Biochemist: Which surface of the target, a ketopantoate reductase family protein from Bacteroidaceae, does this 66-residue minibinder cover?

Target: MKILIYGAGVVGCTYGWQLSKAGCDVTVLVRNGQKEFVQKNGIHIICSDFREKVRKDTDIIFKPTVIDELSSNNDFEYIIVSTNKLQLSTILPSLSKSAGKANVVFFQNNWDVFTEIDKYLKPEQYFLLSPLWSEVEKKIKAYIVPFQV

Starting binder: DDDDDSDIEFDLEFSEDDDVSEEEKEEFREDMRENIDLLLLLYKISRGNPGLIVFRKGKFFILRFR

Predicted structure:
């Protein structure tokens, strides 16, 4: 399963890391100018995992495939977007032009965002999923080392 | 038995206020089957209970794994 994580935020990278552990082919889209840094250094994940009976702590470097540009002729099956509502309206014009045939999965706490998404994507091209992140944050505390210029 | 050929079993739970026919519900079930491998992984990462809340093709429903 070929998956793009749209942005290198904490939620996106945590899900990308877990999906990669599950055997998915994970790519992360980073900001323009960050590709070489992230390719060289990876994404530093510091995670406390409470999902099981015993706390598990992880301090690792996650090294997915990294891109800084998405082409409409991509071969991703899914694009995962975990941006907040303000960032979502900013990225939708570009995302709609570059998603290609990929199904888009939005993590959102604010369900009324579908009215904005419908301006750019066909109903059959996307899902909104409950932001189970509050439950994940309760059971997984993850930190991404900030990118520095 | 013929309908239980999937390795992944799930149910869809629609709101009573949504006027969704049984034919439309089956269309949504088929749509979920096409995407169920990803949805199961996201559910497992989230450890969500009672399920995954989904908006798809203009409808809200709960996807529950058995």
């Amino acid at each position: 399963m070929k998956i793009l994580i749209y942005g290198a935020g904490v939620v996106g990278c945590t899900y990308g890391w877990q999906l990669s552990k599950a055997g998915c082919d994970v790519t992360v889209l980073v900001r323009n100018g960050q590709k070489e840094f992230v390719q060289k250094n990876g994404i530093h994940i510091i995670c406390s995992d409470f999902r099981e009976k015993v706390r598990k702590d992880t301090d690792i470097i996650f090294k997915p495939t990294v891109i800084d540009e998405l082409s409409s002729n991509n071969d991703f099956e899914y694009i995962i977007v975990s941006t907040n509502k303000l960032q979502l309206s900013t990225i939708l014009p570009s995302l709609s032009k570059s998603a290609g045939k990929a199904n888009v999965v939005f993590f959102q706490n604010n369900w009324d965002v579908f009215t904005e998404i419908d301006k750019y994507l066909k109903p059959e091209q996307y899902f909104l999923l409950s932001p189970l992140w509050s439950e994940v944050e309760k059971k997984i505390k993850a930190y991404i080392v900030p990118f520095q210029v | 038995d013929d309908d239980d050929d999937s390795d992944i079993e799930f149910d869809l739970e629609f709101s009573e206020d949504d006027d969704v026919s049984e034919e439309e519900k089956e269309e949504f079930r088929e749509d979920m089957r096409e995407n169920i491998d990803l949805l199961l992984l996201l559910y497992k990462i989230s450890r969500g209970n009672p399920g995954l809340i989904v908006f798809r093709k203009g409808k809200f429903f709960i996807l529950r794994f058995r």

Structural biologist: A largely hydrophobic one. The binder's helix lies across target Y15, L19, Y78, F107, F127 and L129. Its second strand pairs with the backbone of target L128 and S130, beside W111 and F114. All structures and binding changes here are computed, with no measurement to confirm them. Each design mutates the template, meaning the best design so far.

Biochemist: Is N35I+L39W+S46F+R47E likely to harm binding?

Structural biologist: Yes, severely, by prediction. Originally, helix residues N35 and S46 hydrogen-bond to target Y78 and Y15, L39 touches target L129, and loop residue R47 forms a salt bridge with target E52. The replacements cannot make those polar bonds, but the design cannot be placed reliably, so its contacts are unknown.

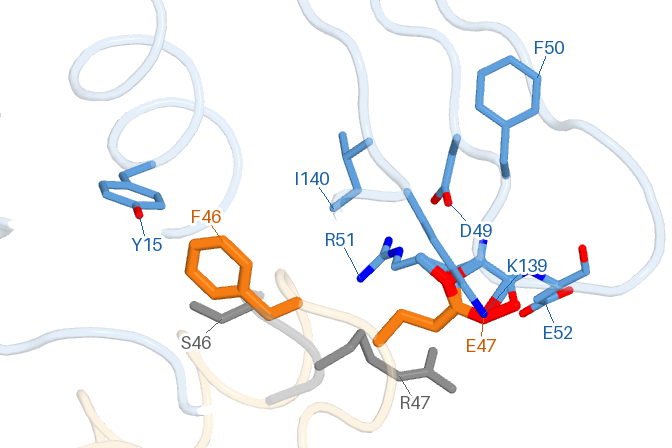
S46F+R47E near target Y15, R51 and E52, with old side chains gray, new ones orange and target residues blue. Dashes in these pictures mark polar contacts in a single prediction; only those that persist from model to model count as bonds in the text.

Biochemist: Does V54F+F55L tend to improve or spoil binding?

Structural biologist: It is predicted to spoil it badly. On the strand, F54 adds target F127, but L55 loses target Y126. Binder L39 and F60 also lose target L129 and F114, respectively, suggesting disturbed packing nearby.

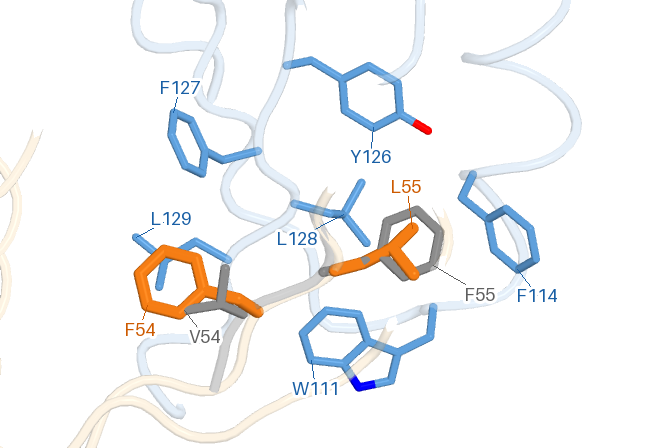
V54F+F55L beside target W111, F114, Y126 and F127.

Biochemist: Does I45L+G51S+I53V+V54F strengthen the binder's hold?

Structural biologist: No, predicted binding gets much weaker. The mutated positions keep their partners, and loop position 51 still has no steady one. Binder L41 and I45's other helix neighbor L42 lose target A22 and L19, but the contacts single out no culprit.

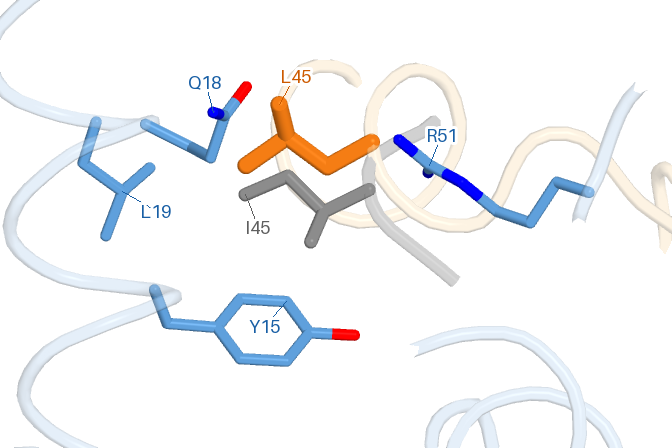
I45L beside target Y15, Q18, L19 and R51.

Biochemist: Is E34V+F55M likely to be harmful?

Structural biologist: Yes, a large loss is expected. Helix position 34 only grazes target Y78 either way. M55 trades target W111 and Y126 for N109, and the helix contacts rearrange. Flexible methionine may fit these aromatic surroundings less well than a ring.

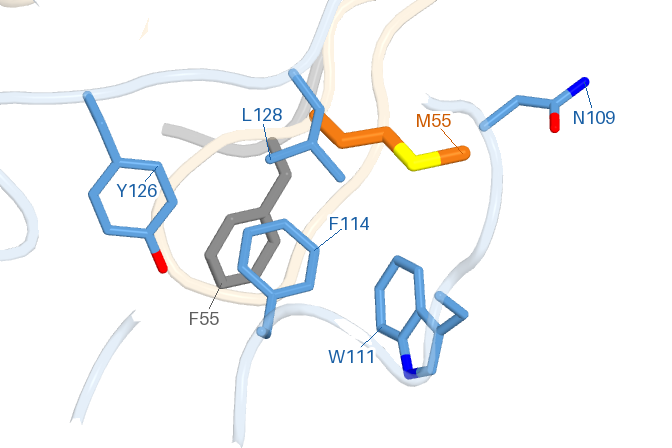
F55M among target N109, W111, F114 and Y126.

Biochemist: Would L38R+G48A+I53F+K57R improve binding or spoil it?

Structural biologist: Spoil it greatly, the prediction says. In the template, L38 rests on target M1 and Y78, G48 skims target L132, I53 meets target W111, and K57 meets target E124. Charge at the hydrophobic position 38 could be costly, but no dependable pose emerges to show why the design suffers.

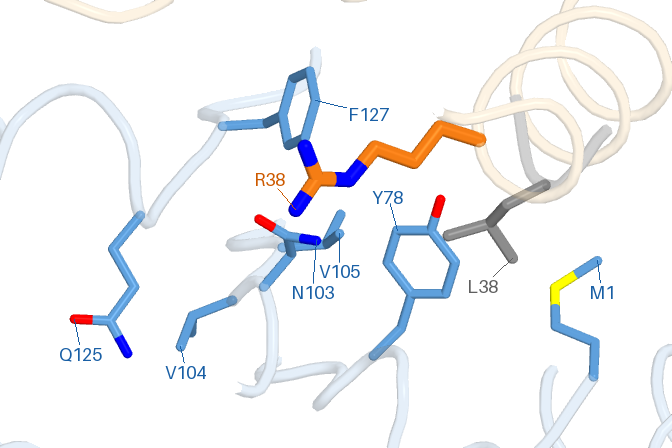
L38R laid onto the template's pose, near target M1 and Y78.

Biochemist: Does M32V+L52W+F55N+R56K tighten the grip?

Structural biologist: No, modelled binding is far weaker. W52 gains target L129, S130 and P131, but helix residue V32 leaves target F127, and N55 loses target W111 and Y126. K56 keeps the hydrogen bonds to the target backbone. The lost aromatic packing may outweigh the gains.

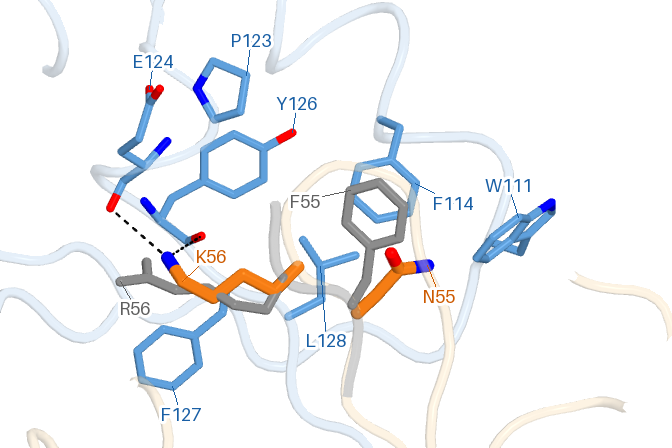
F55N+R56K near target W111, F114, E124 and Y126.

Biochemist: Is L39F+L42I+F55Y+R56H likely to hurt?

Structural biologist: No, it is predicted to help, and becomes the template. F39 spans target F127 and L129, while I42 keeps target F107 and exchanges Y15 and L19 for L129. Y55 retains the old ring's partners, and H56 keeps the hydrogen bond to target Y126 but not E124. Fuller helix packing against the target strand may be the reason, though no mutation is isolated.

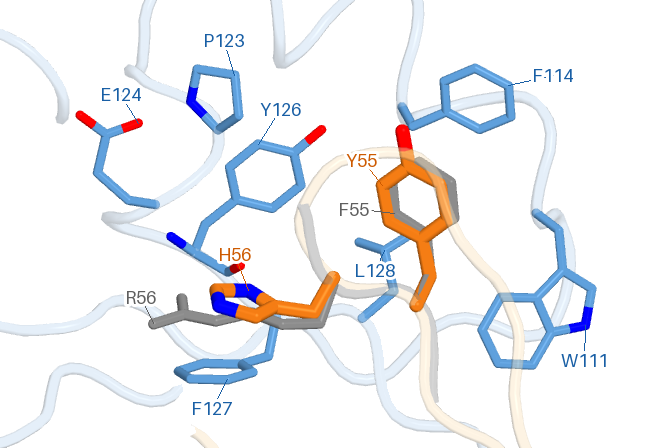
F55Y+R56H beside target W111, F114, E124, Y126 and F127.

Biochemist: Does F39Y+I42L+S46T+L52V tend to improve or spoil that template?

Structural biologist: It spoils predicted binding considerably. The mutations alter the helix residues resting on target F107, F127, L129 and P131, plus a lightly engaged strand position. Without a trustworthy pose, the effect of these modest-looking changes stays unexplained.

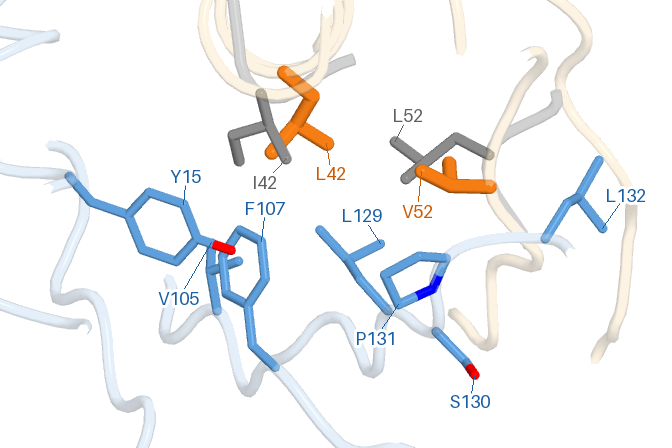
I42L+L52V near target F107, L129 and S130.

Biochemist: Does R47D+Y55L strengthen binding?

Structural biologist: No, computed binding stays roughly level, and the template stands. Position 47 swaps its salt bridge from target E52 to K139 and no longer puts a positive charge beside target R51. L55 loses side-chain contact with target Y126 and L128. A gain in the loop might offset a loss on the strand.

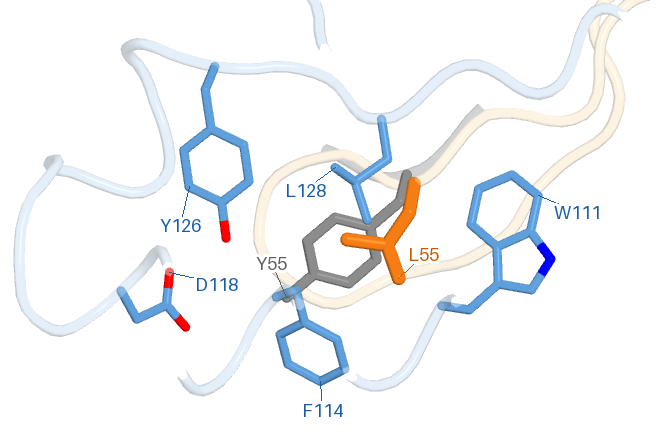
Y55L among target W111, F114, Y126 and L128.

Biochemist: Is S46V+V54Y likely to be harmful?

Structural biologist: Yes, predicted binding is weaker. V46 adds target Y15 and V136 to P131, and Y54 adds target F127 to L129. The contacts don't explain the drop, a reminder that touching more need not mean fitting better.

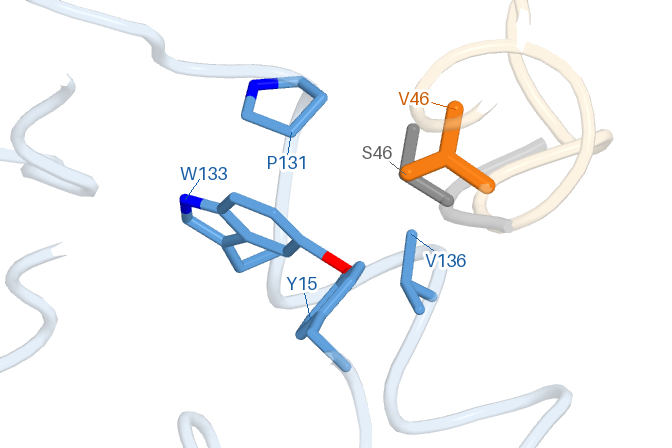
S46V beside target Y15, P131 and V136.

Biochemist: Would L38M+K44L+L52I+Y55F help or hinder?

Structural biologist: It is expected to hinder binding greatly. M38 adds target I3 and I52 settles on target L129, while position 44 gives up a glancing touch on target R51. F55 keeps tyrosine's partners. Binder L41 and F60 lose target A22 and F114, which may contribute.

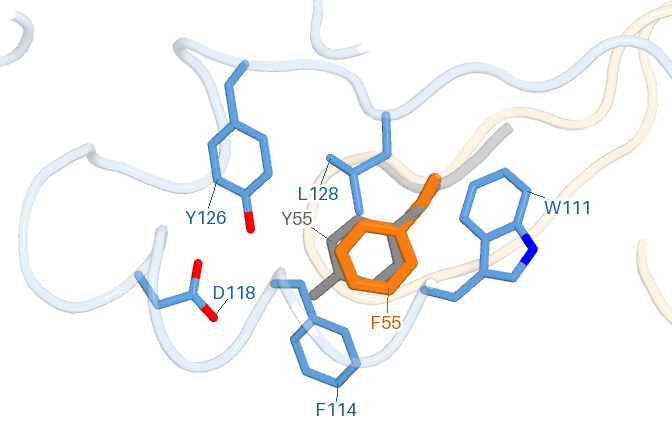
Y55F near target W111, F114, D118 and Y126.

Biochemist: Does L38I+R47Q strengthen the hold?

Structural biologist: No, the predicted hold hardly changes, so neither is kept. I38 still meets target M1 and Y78. Q47 removes both the repulsion from target R51 and the salt bridge to E52, effects that may cancel.

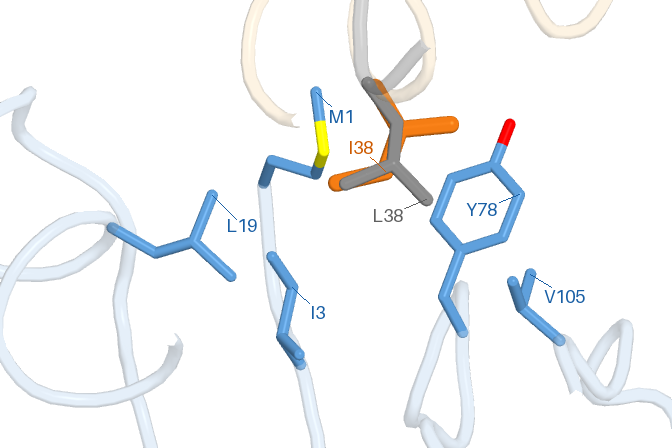
L38I beside target M1 and Y78.

Biochemist: Is R47G+I53E likely to damage binding?

Structural biologist: No, a benefit is predicted, and this becomes the template. G47 gives up the salt bridge, removes the charge beside target R51, and hydrogen-bonds through its backbone to target K139. Binder S46 shifts from target P131 to a hydrogen bond with Y15. E53, like isoleucine, touches target W111 and pairs with S130. The loop may settle better, but either mutation could be responsible.

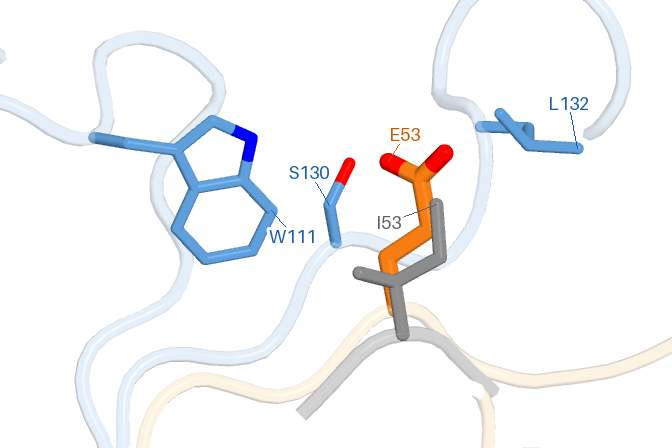
I53E beside target W111, S130 and L132.

Biochemist: Does N35Y+S46W+N49I+V54I tend to improve or spoil binding?

Structural biologist: It spoils it markedly in the prediction. Y35 hydrogen-bonds to target N103 instead of Y78, and I54 slips off target L129. W46 and I49 reach target P131, but binder positions 47 and 49 lose their hydrogen bonds to target K139. The added bulk may displace the loop.

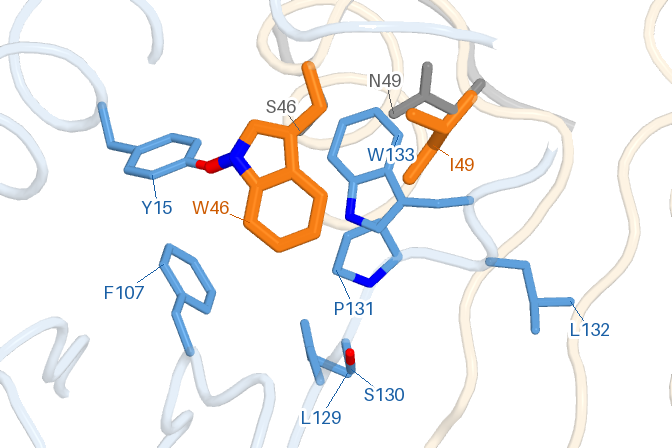
S46W+N49I near target Y15, P131 and W133.

Biochemist: Does L38I+I42S+N49D+H56N make binding stronger?

Structural biologist: No, it is computed to be far weaker. I38 keeps its partners, but S42 leaves target F107 and L129 for Y15, D49 loses target K139, and N56 loses target E124. A small polar serine probably leaves the hydrophobic patch poorly covered.

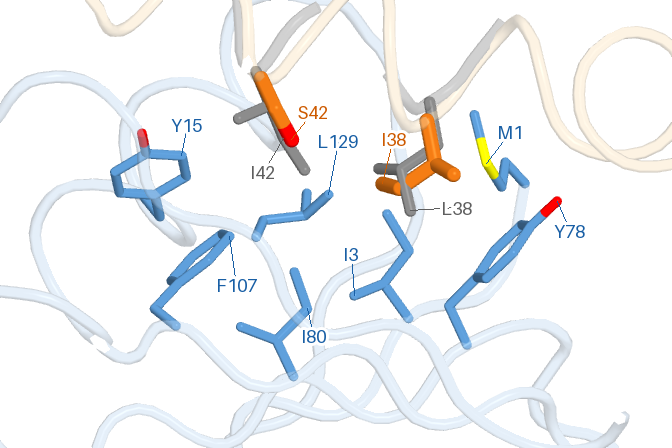
L38I+I42S near target Y15, Y78, F107 and L129.

Biochemist: Is M32Q+E34D+S46Q+E53Y likely to do harm?

Structural biologist: Yes, substantial harm is predicted. Q32 hardly reaches target F127, and Q46 trades the hydrogen bond to target Y15 for contact with V136. Y53 keeps the same partners, and D34's new backbone bond to target Y78 apparently cannot compensate.

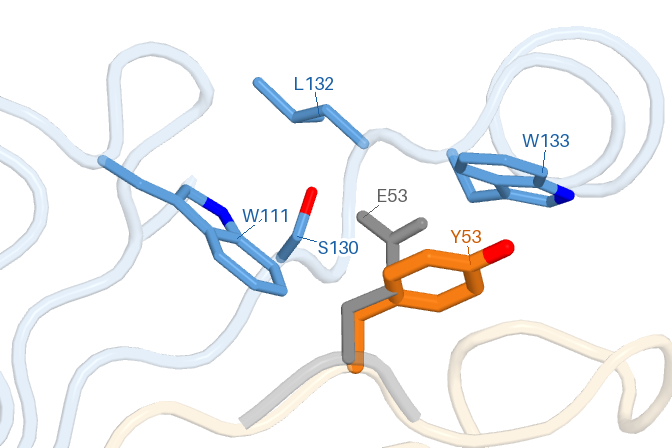
E53Y beside target W111 and S130.

Biochemist: Would L38I+F39Y improve or spoil binding?

Structural biologist: It is predicted to spoil it sharply. I38 loses target M1, and Y39 only brushes target F127 and L129. Since L38I is tolerated alongside R47Q, suspicion falls on F39Y, whose hydroxyl may be unwelcome on this nonpolar surface.

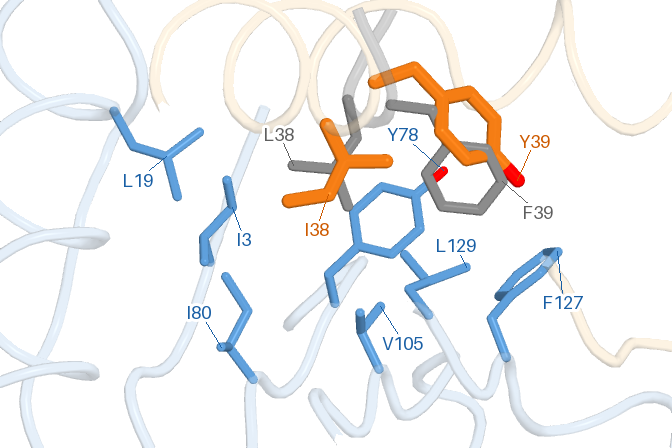
L38I+F39Y near target Y78, F127 and L129.

Biochemist: Which design comes out best overall?

Structural biologist: The one carrying L39F+L42I+R47G+I53E+F55Y+R56H. It is predicted to bind better than the start, with a confidently modelled interface.

Final binder: DDDDDSDIEFDLEFSEDDDVSEEEKEEFREDMRENIDLFLLIYKISGGNPGLEVYHKGKFFILRFR

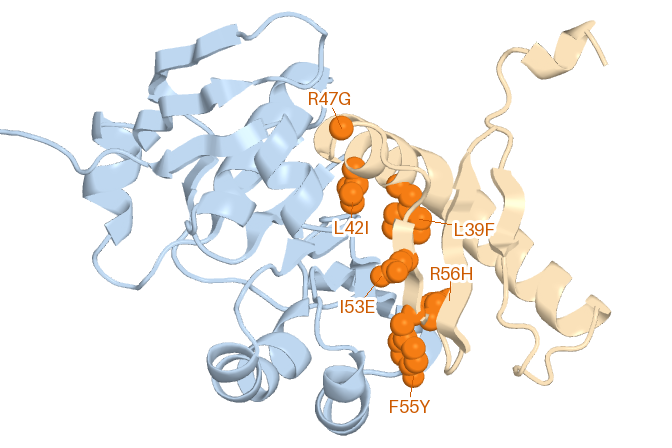
The final complex, with the target pale blue, the binder pale orange and the mutated side chains as orange spheres.

Biochemist: What does this target want from a binder?

Structural biologist: The predictions favor a hydrophobic helix face: phenylalanine at 39 on target F127 and L129, isoleucine at 42 on target F107 and L129, and M32, L38, L41 and I45 around them. Small polar N35 and S46 supply hydrogen bonds to target Y78 and Y15, while G47 and N49 tie the loop to target K139.

On the strand, they favor backbone pairing from positions 53 and 55, a compact valine at 54, histidine at 56 against target F127, and tyrosine at 55, which shares target W111 and F114 with binder F60. Leucine at 55 is tolerated alongside R47D.

They disfavor designs with tyrosine at 39, polar replacements at 32 or 42, larger residues at 46 or 54, and usually a nonaromatic 55. Because the mutations come in groups, each single-position preference remains an inference.